The target is an ATP-binding protein from Streptomyces, or possibly one domain of it: MHHPPTVEDHQAHPAEALSRPQKATEARDEASVFLACLHPAPPTPTAQNLLLLVSELVTNARRHAGTVTALHLRADRRQIHVTVDDPSPAHPQDRSPDLSDGAGGIGWPMIRRLARTLTIHPQPGGGKSIHATLPR

The starting design is a 70-residue minibinder: MSPSERERAARRALREFKAVLKSLAVRRAEIETEDEREDLVIKLKTLMSQGDFPESLRKDYEELLRKAEQ

The predicted pose of the binder on its target:
């Protein structure tokens, strides 16, 4: 007599993750978990750039808004999408590069180098979302 | 990005990494500095491993990585 399997696959290979990291290390840990669920695995350069990108975006949000309200990771067939939300309506391009390149991160120029596309969306209630893509 | 643009971006990143490490040395007693040091190490290693990394800067990045790992 056969029993159905009792072990459940808790990693049903999601193409989407939502979290609220407040440190670069936490953001990289979340991105690492997300990457491990992707099938097929993305190329090594994509994985490396995602880790750099989430680290810089979270650092940027913490520096300029004091907190991160969401980190959203999603993959479709062609791209990986990264969105970081924070409560500040200020756009990074509205700041002097000399002031925004302070300690703790590489800054906005590196974010622009890492991302294939980069857009900023105002949010209802006064904050913003920064949306970046990477090739899958 | 052109090779000259890659070199300028990497040199700017190197300058920022040096500033981070200097700040961490001043603040070494703070518990948060270990997270920041780990982040710096990972960034240095990752950028150096990429195929488009400007080789003219490799020695500078290696020296900074060595200091960051001490």
């Amino acid at each position: 007599m056969h029993h159905p399997p009792t072990v459940e696959d808790h990693q049903a290979h999601p193409a989407e993750a939502l979290s609220r990291p407040q440190k670069a290390t936490e953001a990289r840990d979340e991105a690492s978990v997300f990457l491990a669920c992707l099938h097929p695995a993305p190329p090594t350069p994509t994985a490396q750039n995602l880790l750099l990108l989430v680290s810089e975006l979270v650092t940027n949000a913490r520096r300029h808004a004091g907190t991160v309200t969401a980190l959203h990771l999603r993959a479709d067939r062609r791209q990986i999408h990264v969105t970081v939300d924070d409560p500040s309506p200020a756009h990074p391009q509205d700041r002097s590069p000399d002031l925004s390149d302070g300690a703790g991160g590489i800054g906005w120029p590196m974010i622009r180098r890492l991302a294939r596309t980069l857009t900023i969306h105002p949010q209802p209630g006064g904050g913003k979302s920064i949306h970046a893509t990477l090739p899958r | 990005m052109s090779p000259s643009e890659r070199e300028r971006a990497a040199r700017r990143a190197l300058r920022e990494f040096k500033a981070v490490l200097k700040s961490l040395a001043v603040r070494r007693a703070e518990i948060e500095t270990e997270d920041e040091r780990e982040d710096l190490v990972i960034k240095l290693k990752t950028l150096m491993s990429q195929g488009d990394f400007p080789e003219s800067l490799r020695k500078d990045y290696e020296e900074l990585l060595r200091k960051a790992e001490q």

The site on the target is mostly helical. Leu51, Leu52, Pro109 and Met110 offer nonpolar surface, accompanied by the charges of Lys23, Arg28, Glu56 and Arg113. The starting binder meets it mainly through its second helix, while its first touches a target loop at Ala103 and Ile106. All structures here are computational predictions, and all outcomes are calculated from their interfaces rather than measured. Each variant is compared with its parent, the best design so far.

## Variant 1: position 42

With tyrosine in place of Ile42, predicted affinity is far higher. Isoleucine, on the second helix, touches only target Arg28, whereas the ring also reaches target Leu51. Spanning both probably outweighs the packing that binder Asp39 loses against the arginine. This variant becomes the parent.

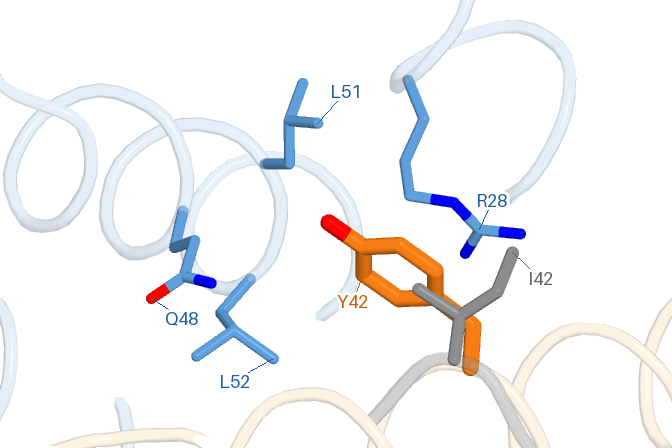
Tyrosine (orange) in place of Ile42 (gray), with target Arg28, Gln48, Leu51 and Leu52 (blue). Here and below, any dashes link polar atoms that lie close in one sampled model; the text counts only contacts that most of the models share.

## Variant 2: positions 42 and 47

Leucine in place of Tyr42 and arginine in place of Leu47 give a variant that ranks far lower. It has no reliable modelled placement, so its contacts are unknown. Losing the ring may hurt, as may putting a charge where Leu47 meets target Leu52 and Met110. The parent stays.

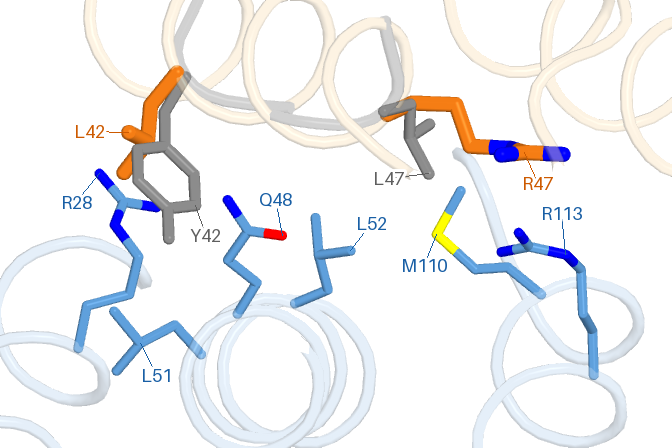
Leucine at 42 and arginine at 47, overlaid on the parent's pose near target Arg28, Leu51, Leu52 and Met110.

## Variant 3: positions 13 and 42

With isoleucine in place of Ala13 and histidine in place of Tyr42, the modelled interaction gets stronger. On the first helix, alanine only grazes target Met110, while isoleucine lies against Pro109, Met110 and Arg113. Histidine keeps target Arg28 but loses Leu51, and binder Asp35 gains a hydrogen bond to the backbone of target Thr25. The added packing plausibly pays for the smaller ring, though neither mutation is isolated. Both carry forward.

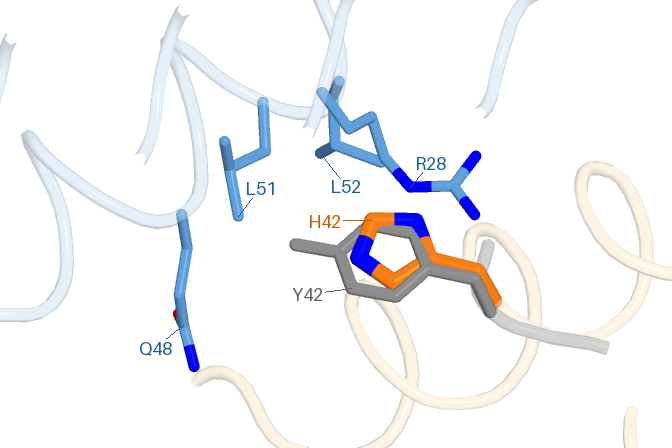
Histidine in place of Tyr42, beside target Arg28, Gln48, Leu51 and Leu52.

## Variant 4: position 35

Glutamate in place of Asp35 leaves predicted affinity about the same. The longer acid gives up a hydrogen bond to the backbone of target Ala24, but still touches Lys23 and bonds to Thr25, which apparently suffices. The parent keeps aspartate.

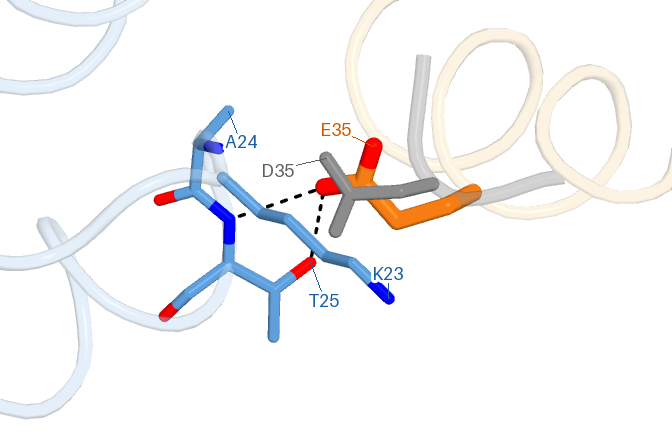
Glutamate in place of Asp35, beside target Lys23, Ala24 and Thr25.

## Variant 5: position 39

With tyrosine in place of Asp39, the design is predicted to bind far worse. The aspartate touches target Ala24, forms a salt bridge with Arg28 and hydrogen-bonds to Ser55. The variant cannot be placed with confidence, but a bulky neutral ring would forfeit the charge pair and may crowd the site. Aspartate stays.

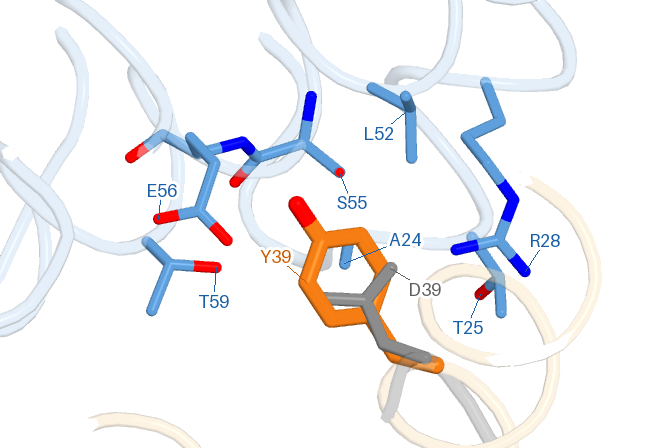
Tyrosine in place of Asp39, overlaid on the parent's pose near target Ala24, Arg28 and Ser55.

## Variant 6: position 42

Phenylalanine in place of His42 ranks higher. Histidine contacts only target Arg28; phenylalanine adds Leu51 and Leu52. A larger, nonpolar ring seems well matched to a surface made of two leucines and an arginine side chain. The mutation is kept.

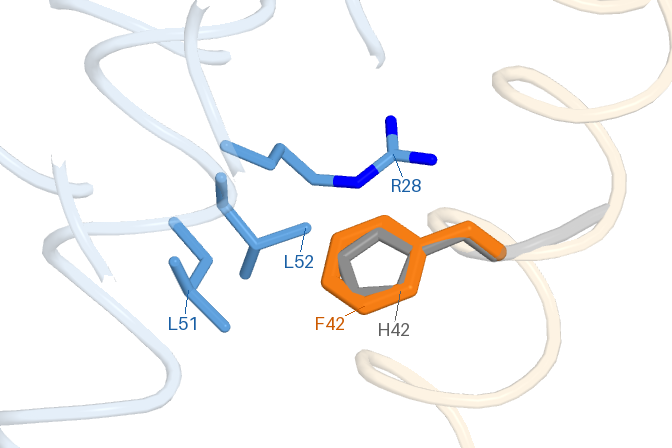
Phenylalanine in place of His42, beside target Arg28, Leu51 and Leu52.

## Variant 7: position 46

Leucine in place of Thr46 makes the modelled interaction weaker. Either residue touches target Gln48 and Leu52, but other binder contacts disappear: Phe42 with target Leu52, Asp35 packing with target Thr25, and the Ser49 hydrogen bond to target Gln48. The extra bulk may hold the helix away from the surface. Threonine is retained.

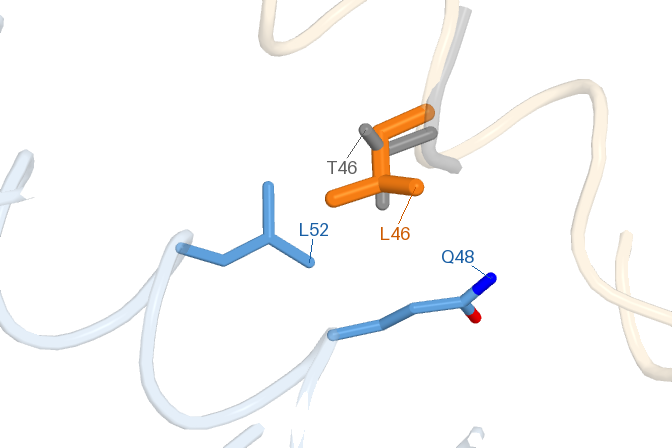
Leucine in place of Thr46, beside target Gln48 and Leu52.

## Variant 8: positions 23 and 35

Tyrosine in place of Ser23, with glutamate in place of Asp35, ranks about level with the parent. Binder position 23 makes no steady contact either way. Glutamate keeps the hydrogen bonds to the backbone of target Ala24 and Thr25 but loses the other Thr25 contacts, and binder Glu38 loses its salt bridge to target Arg28. These losses appear tolerable, but neither mutation is kept.

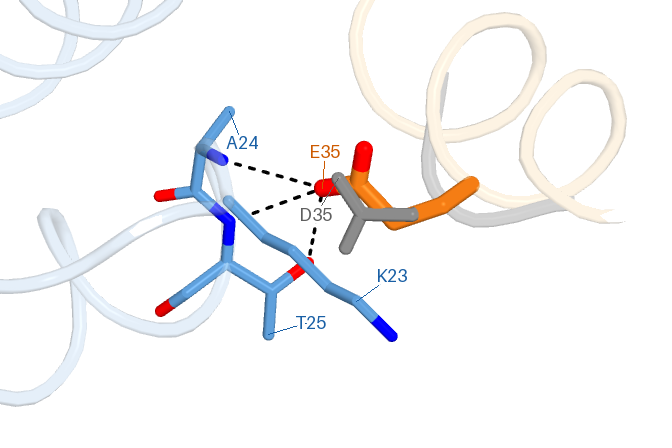
Glutamate in place of Asp35, near target Lys23, Ala24 and Thr25.

## Variant 9: positions 35 and 46

The variant with tyrosine in place of Asp35 and tryptophan in place of Thr46 is inferior by the score. Tyrosine retains target Lys23 but none of the aspartate's hydrogen bonds. Tryptophan adds contact with target Leu114 and a hydrogen bond to Asn49, yet the binder shifts, and its Ile13 leaves target Pro109 and Met110 for Ile106. The gains evidently fail to offset the losses, and the parent stays.

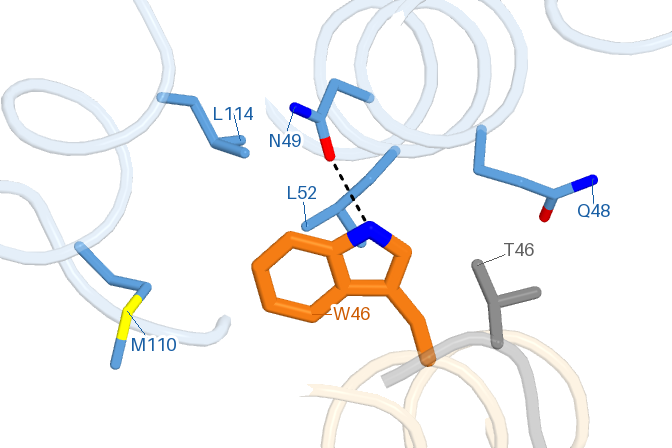
Tryptophan in place of Thr46, beside target Gln48, Asn49, Leu52 and Leu114.

## Variant 10: positions 28 and 35

With valine in place of the binder's Arg28 and glutamate in place of Asp35, predicted affinity is far higher. Binder position 28 has no steady target contact before or after, and glutamate touches only target Lys23. The binder settles differently, however. Its Arg12 and Ile13 leave target Pro109, which its Val20 now meets, while its Glu16 forms a salt bridge with target Arg113 and its Phe17 rests against that arginine.

Glutamate at 35 makes little difference in variants 4 and 8, which suggests an indirect effect of valine or of the pair. Local contacts do not explain the shift. Both mutations carry forward.

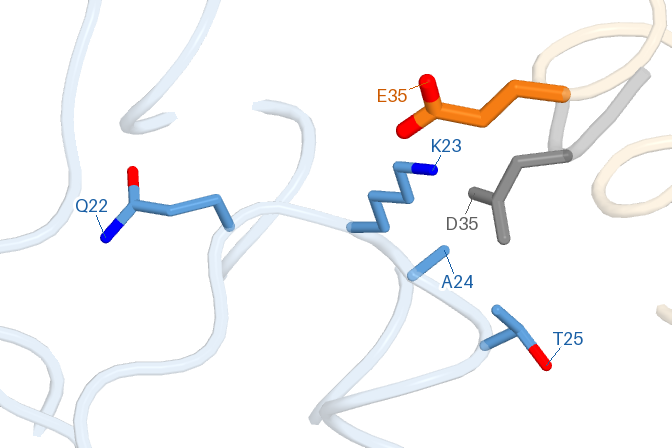
Glutamate in place of Asp35, with target Gln22, Lys23, Ala24 and Thr25.

## Variant 11: positions 26 and 42

Lysine in place of Val26 and tyrosine in place of Phe42 leave the modelled interaction essentially unchanged. Neither residue at 26 holds a target contact. Tyrosine keeps target Arg28 and Leu51, though not Leu52, so either six-membered ring seems to serve. The parent is retained.

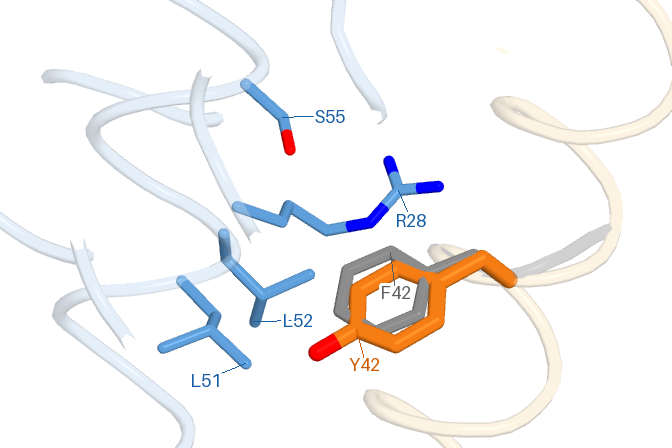
Tyrosine in place of Phe42, beside target Arg28, Leu51, Leu52 and Ser55.

## Variant 12: position 23

With tyrosine in place of Ser23, the design is predicted to bind about as well as before. Serine only brushes target Gly107 and Pro109. Tyrosine lies against both, reaches target Met110 and hydrogen-bonds to Glu56. The contacts do not explain why this brings no gain, and serine stays.

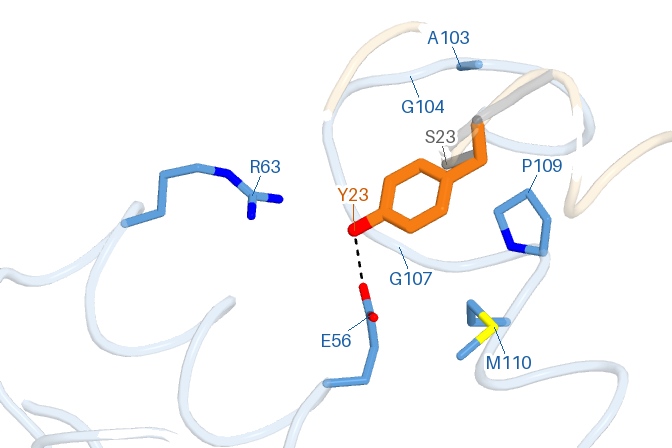
Tyrosine in place of Ser23, near target Glu56, Gly107, Pro109 and Met110.

## Variant 13: positions 42 and 46

Glutamate in place of Phe42, with asparagine in place of Thr46, ranks far lower. The ring's contacts with target Arg28, Leu51 and Leu52 vanish, and the acid finds no steady partner, even in the arginine. Asparagine keeps target Leu52 but loses Gln48. Lost aromatic packing is a likely cause, though the mutations are not separated. Both are dropped.

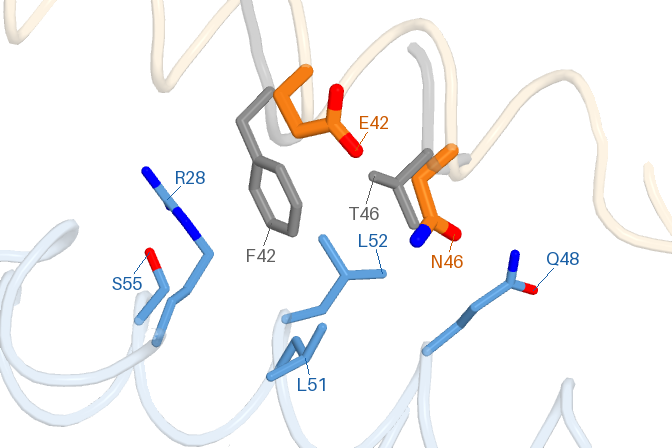
Glutamate at 42 and asparagine at 46, beside target Arg28, Gln48, Leu51 and Leu52.

## Variant 14: positions 30 and 39

With leucine in place of Glu30 and threonine in place of Asp39, the modelled interaction gets much weaker. Position 30 has no steady target contact in either form. Threonine offers target Arg28 a hydrogen bond instead of a salt bridge, and the binder shifts, breaking the bridge from its Arg27 to target Glu56. Together with variant 5, this suggests that position 39 needs its charge. The parent stands.

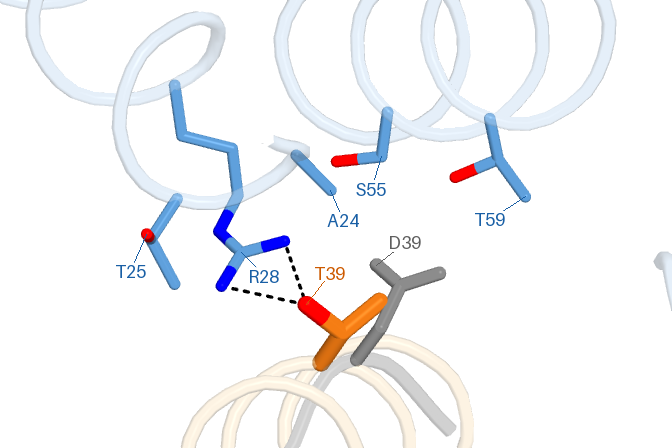
Threonine in place of Asp39, beside target Ala24, Arg28 and Ser55.

## Variant 15: positions 16 and 42

Lysine in place of Glu16 and valine in place of Phe42 lower predicted affinity. Lysine still touches target Arg113, but a like charge cannot form the salt bridge. Valine reaches target Arg28 and neither leucine. Either loss could contribute, and neither mutation is kept.

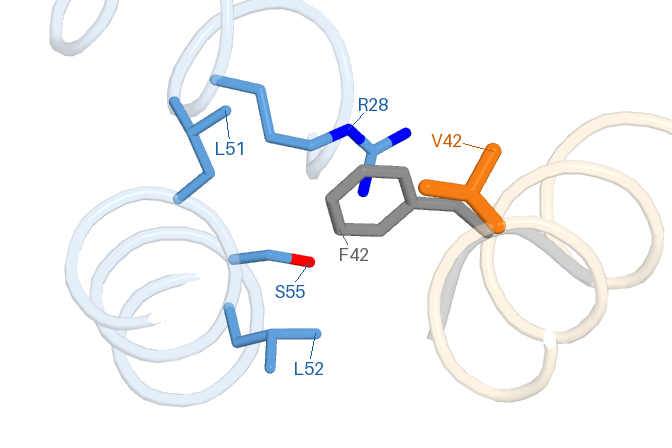
Valine in place of Phe42, beside target Arg28, Leu51 and Leu52.

## Variant 16: position 42

Histidine in place of Phe42 is inferior by the score. Contact with target Arg28 survives, while Leu51 and Leu52 are lost. This reverses variant 6 in a newer parent and supports the inference that covering the leucine surface matters. Phenylalanine stays.

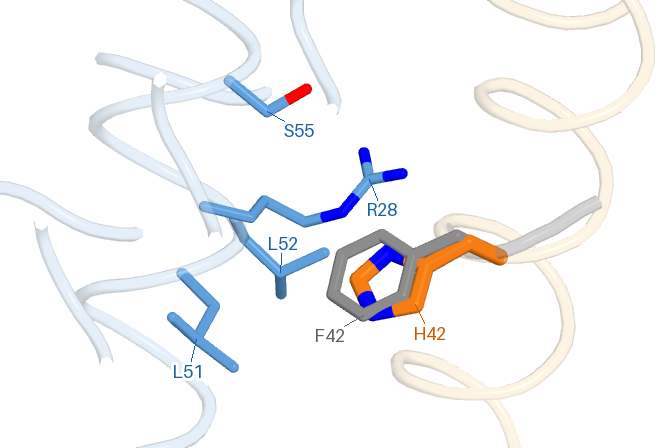
Histidine in place of Phe42, near target Arg28, Leu51 and Leu52.

## Variant 17: positions 38 and 43

With arginine in place of Glu38 and leucine in place of Lys43, the design is predicted to bind far worse. The salt bridges to target Arg28 and Glu56 both disappear. Lysine also lies along target Leu52, Ser55 and Met110, whereas leucine only skims Leu52 and Ile106, and the binder shifts. Lost charge complementarity probably matters, though each mutation's share is unknown. Neither is adopted.

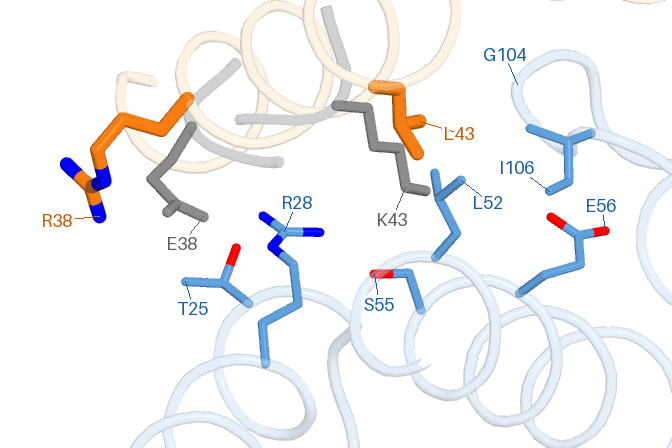
Arginine at 38 and leucine at 43, near target Arg28, Leu52, Glu56 and Ile106.

## The resulting interface

Variant 10 is the best design overall and ranks far higher than the start, carrying Ile13, Val28, Glu35 and Phe42: MSPSERERAARRILREFKAVLKSLAVRVAEIETEEEREDLVFKLKTLMSQGDFPESLRKDYEELLRKAEQ

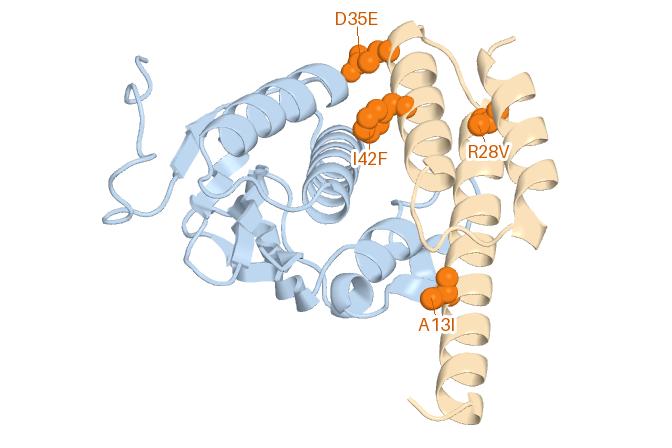
The final complex, with the target pale blue, the binder pale orange and side chains that differ from the start as orange spheres.

The predictions most clearly favor phenylalanine or tyrosine at binder position 42, spanning target Arg28 and the neighboring leucine surface. Around this ring they favor complementary charges: Glu38 and Asp39 facing target Arg28, Arg27 and Lys43 facing target Glu56, and Glu16 and Asp52 facing target Arg113. Of these, only Asp39 is mutated alone; the case for the others rests on paired mutations or modelled contacts. Nonpolar Val20, Leu24 and Leu47 on the binder gather around target Met110, and a compact threonine suits position 46.

The predictions disfavor a smaller or charged residue at 42, loss of the acid at 39 and extra bulk at 46. Variants that reverse a paired charge or put one at 47 also rank lower, though always alongside another mutation. Added contact alone, as with tyrosine at 23, does not ensure higher predicted affinity.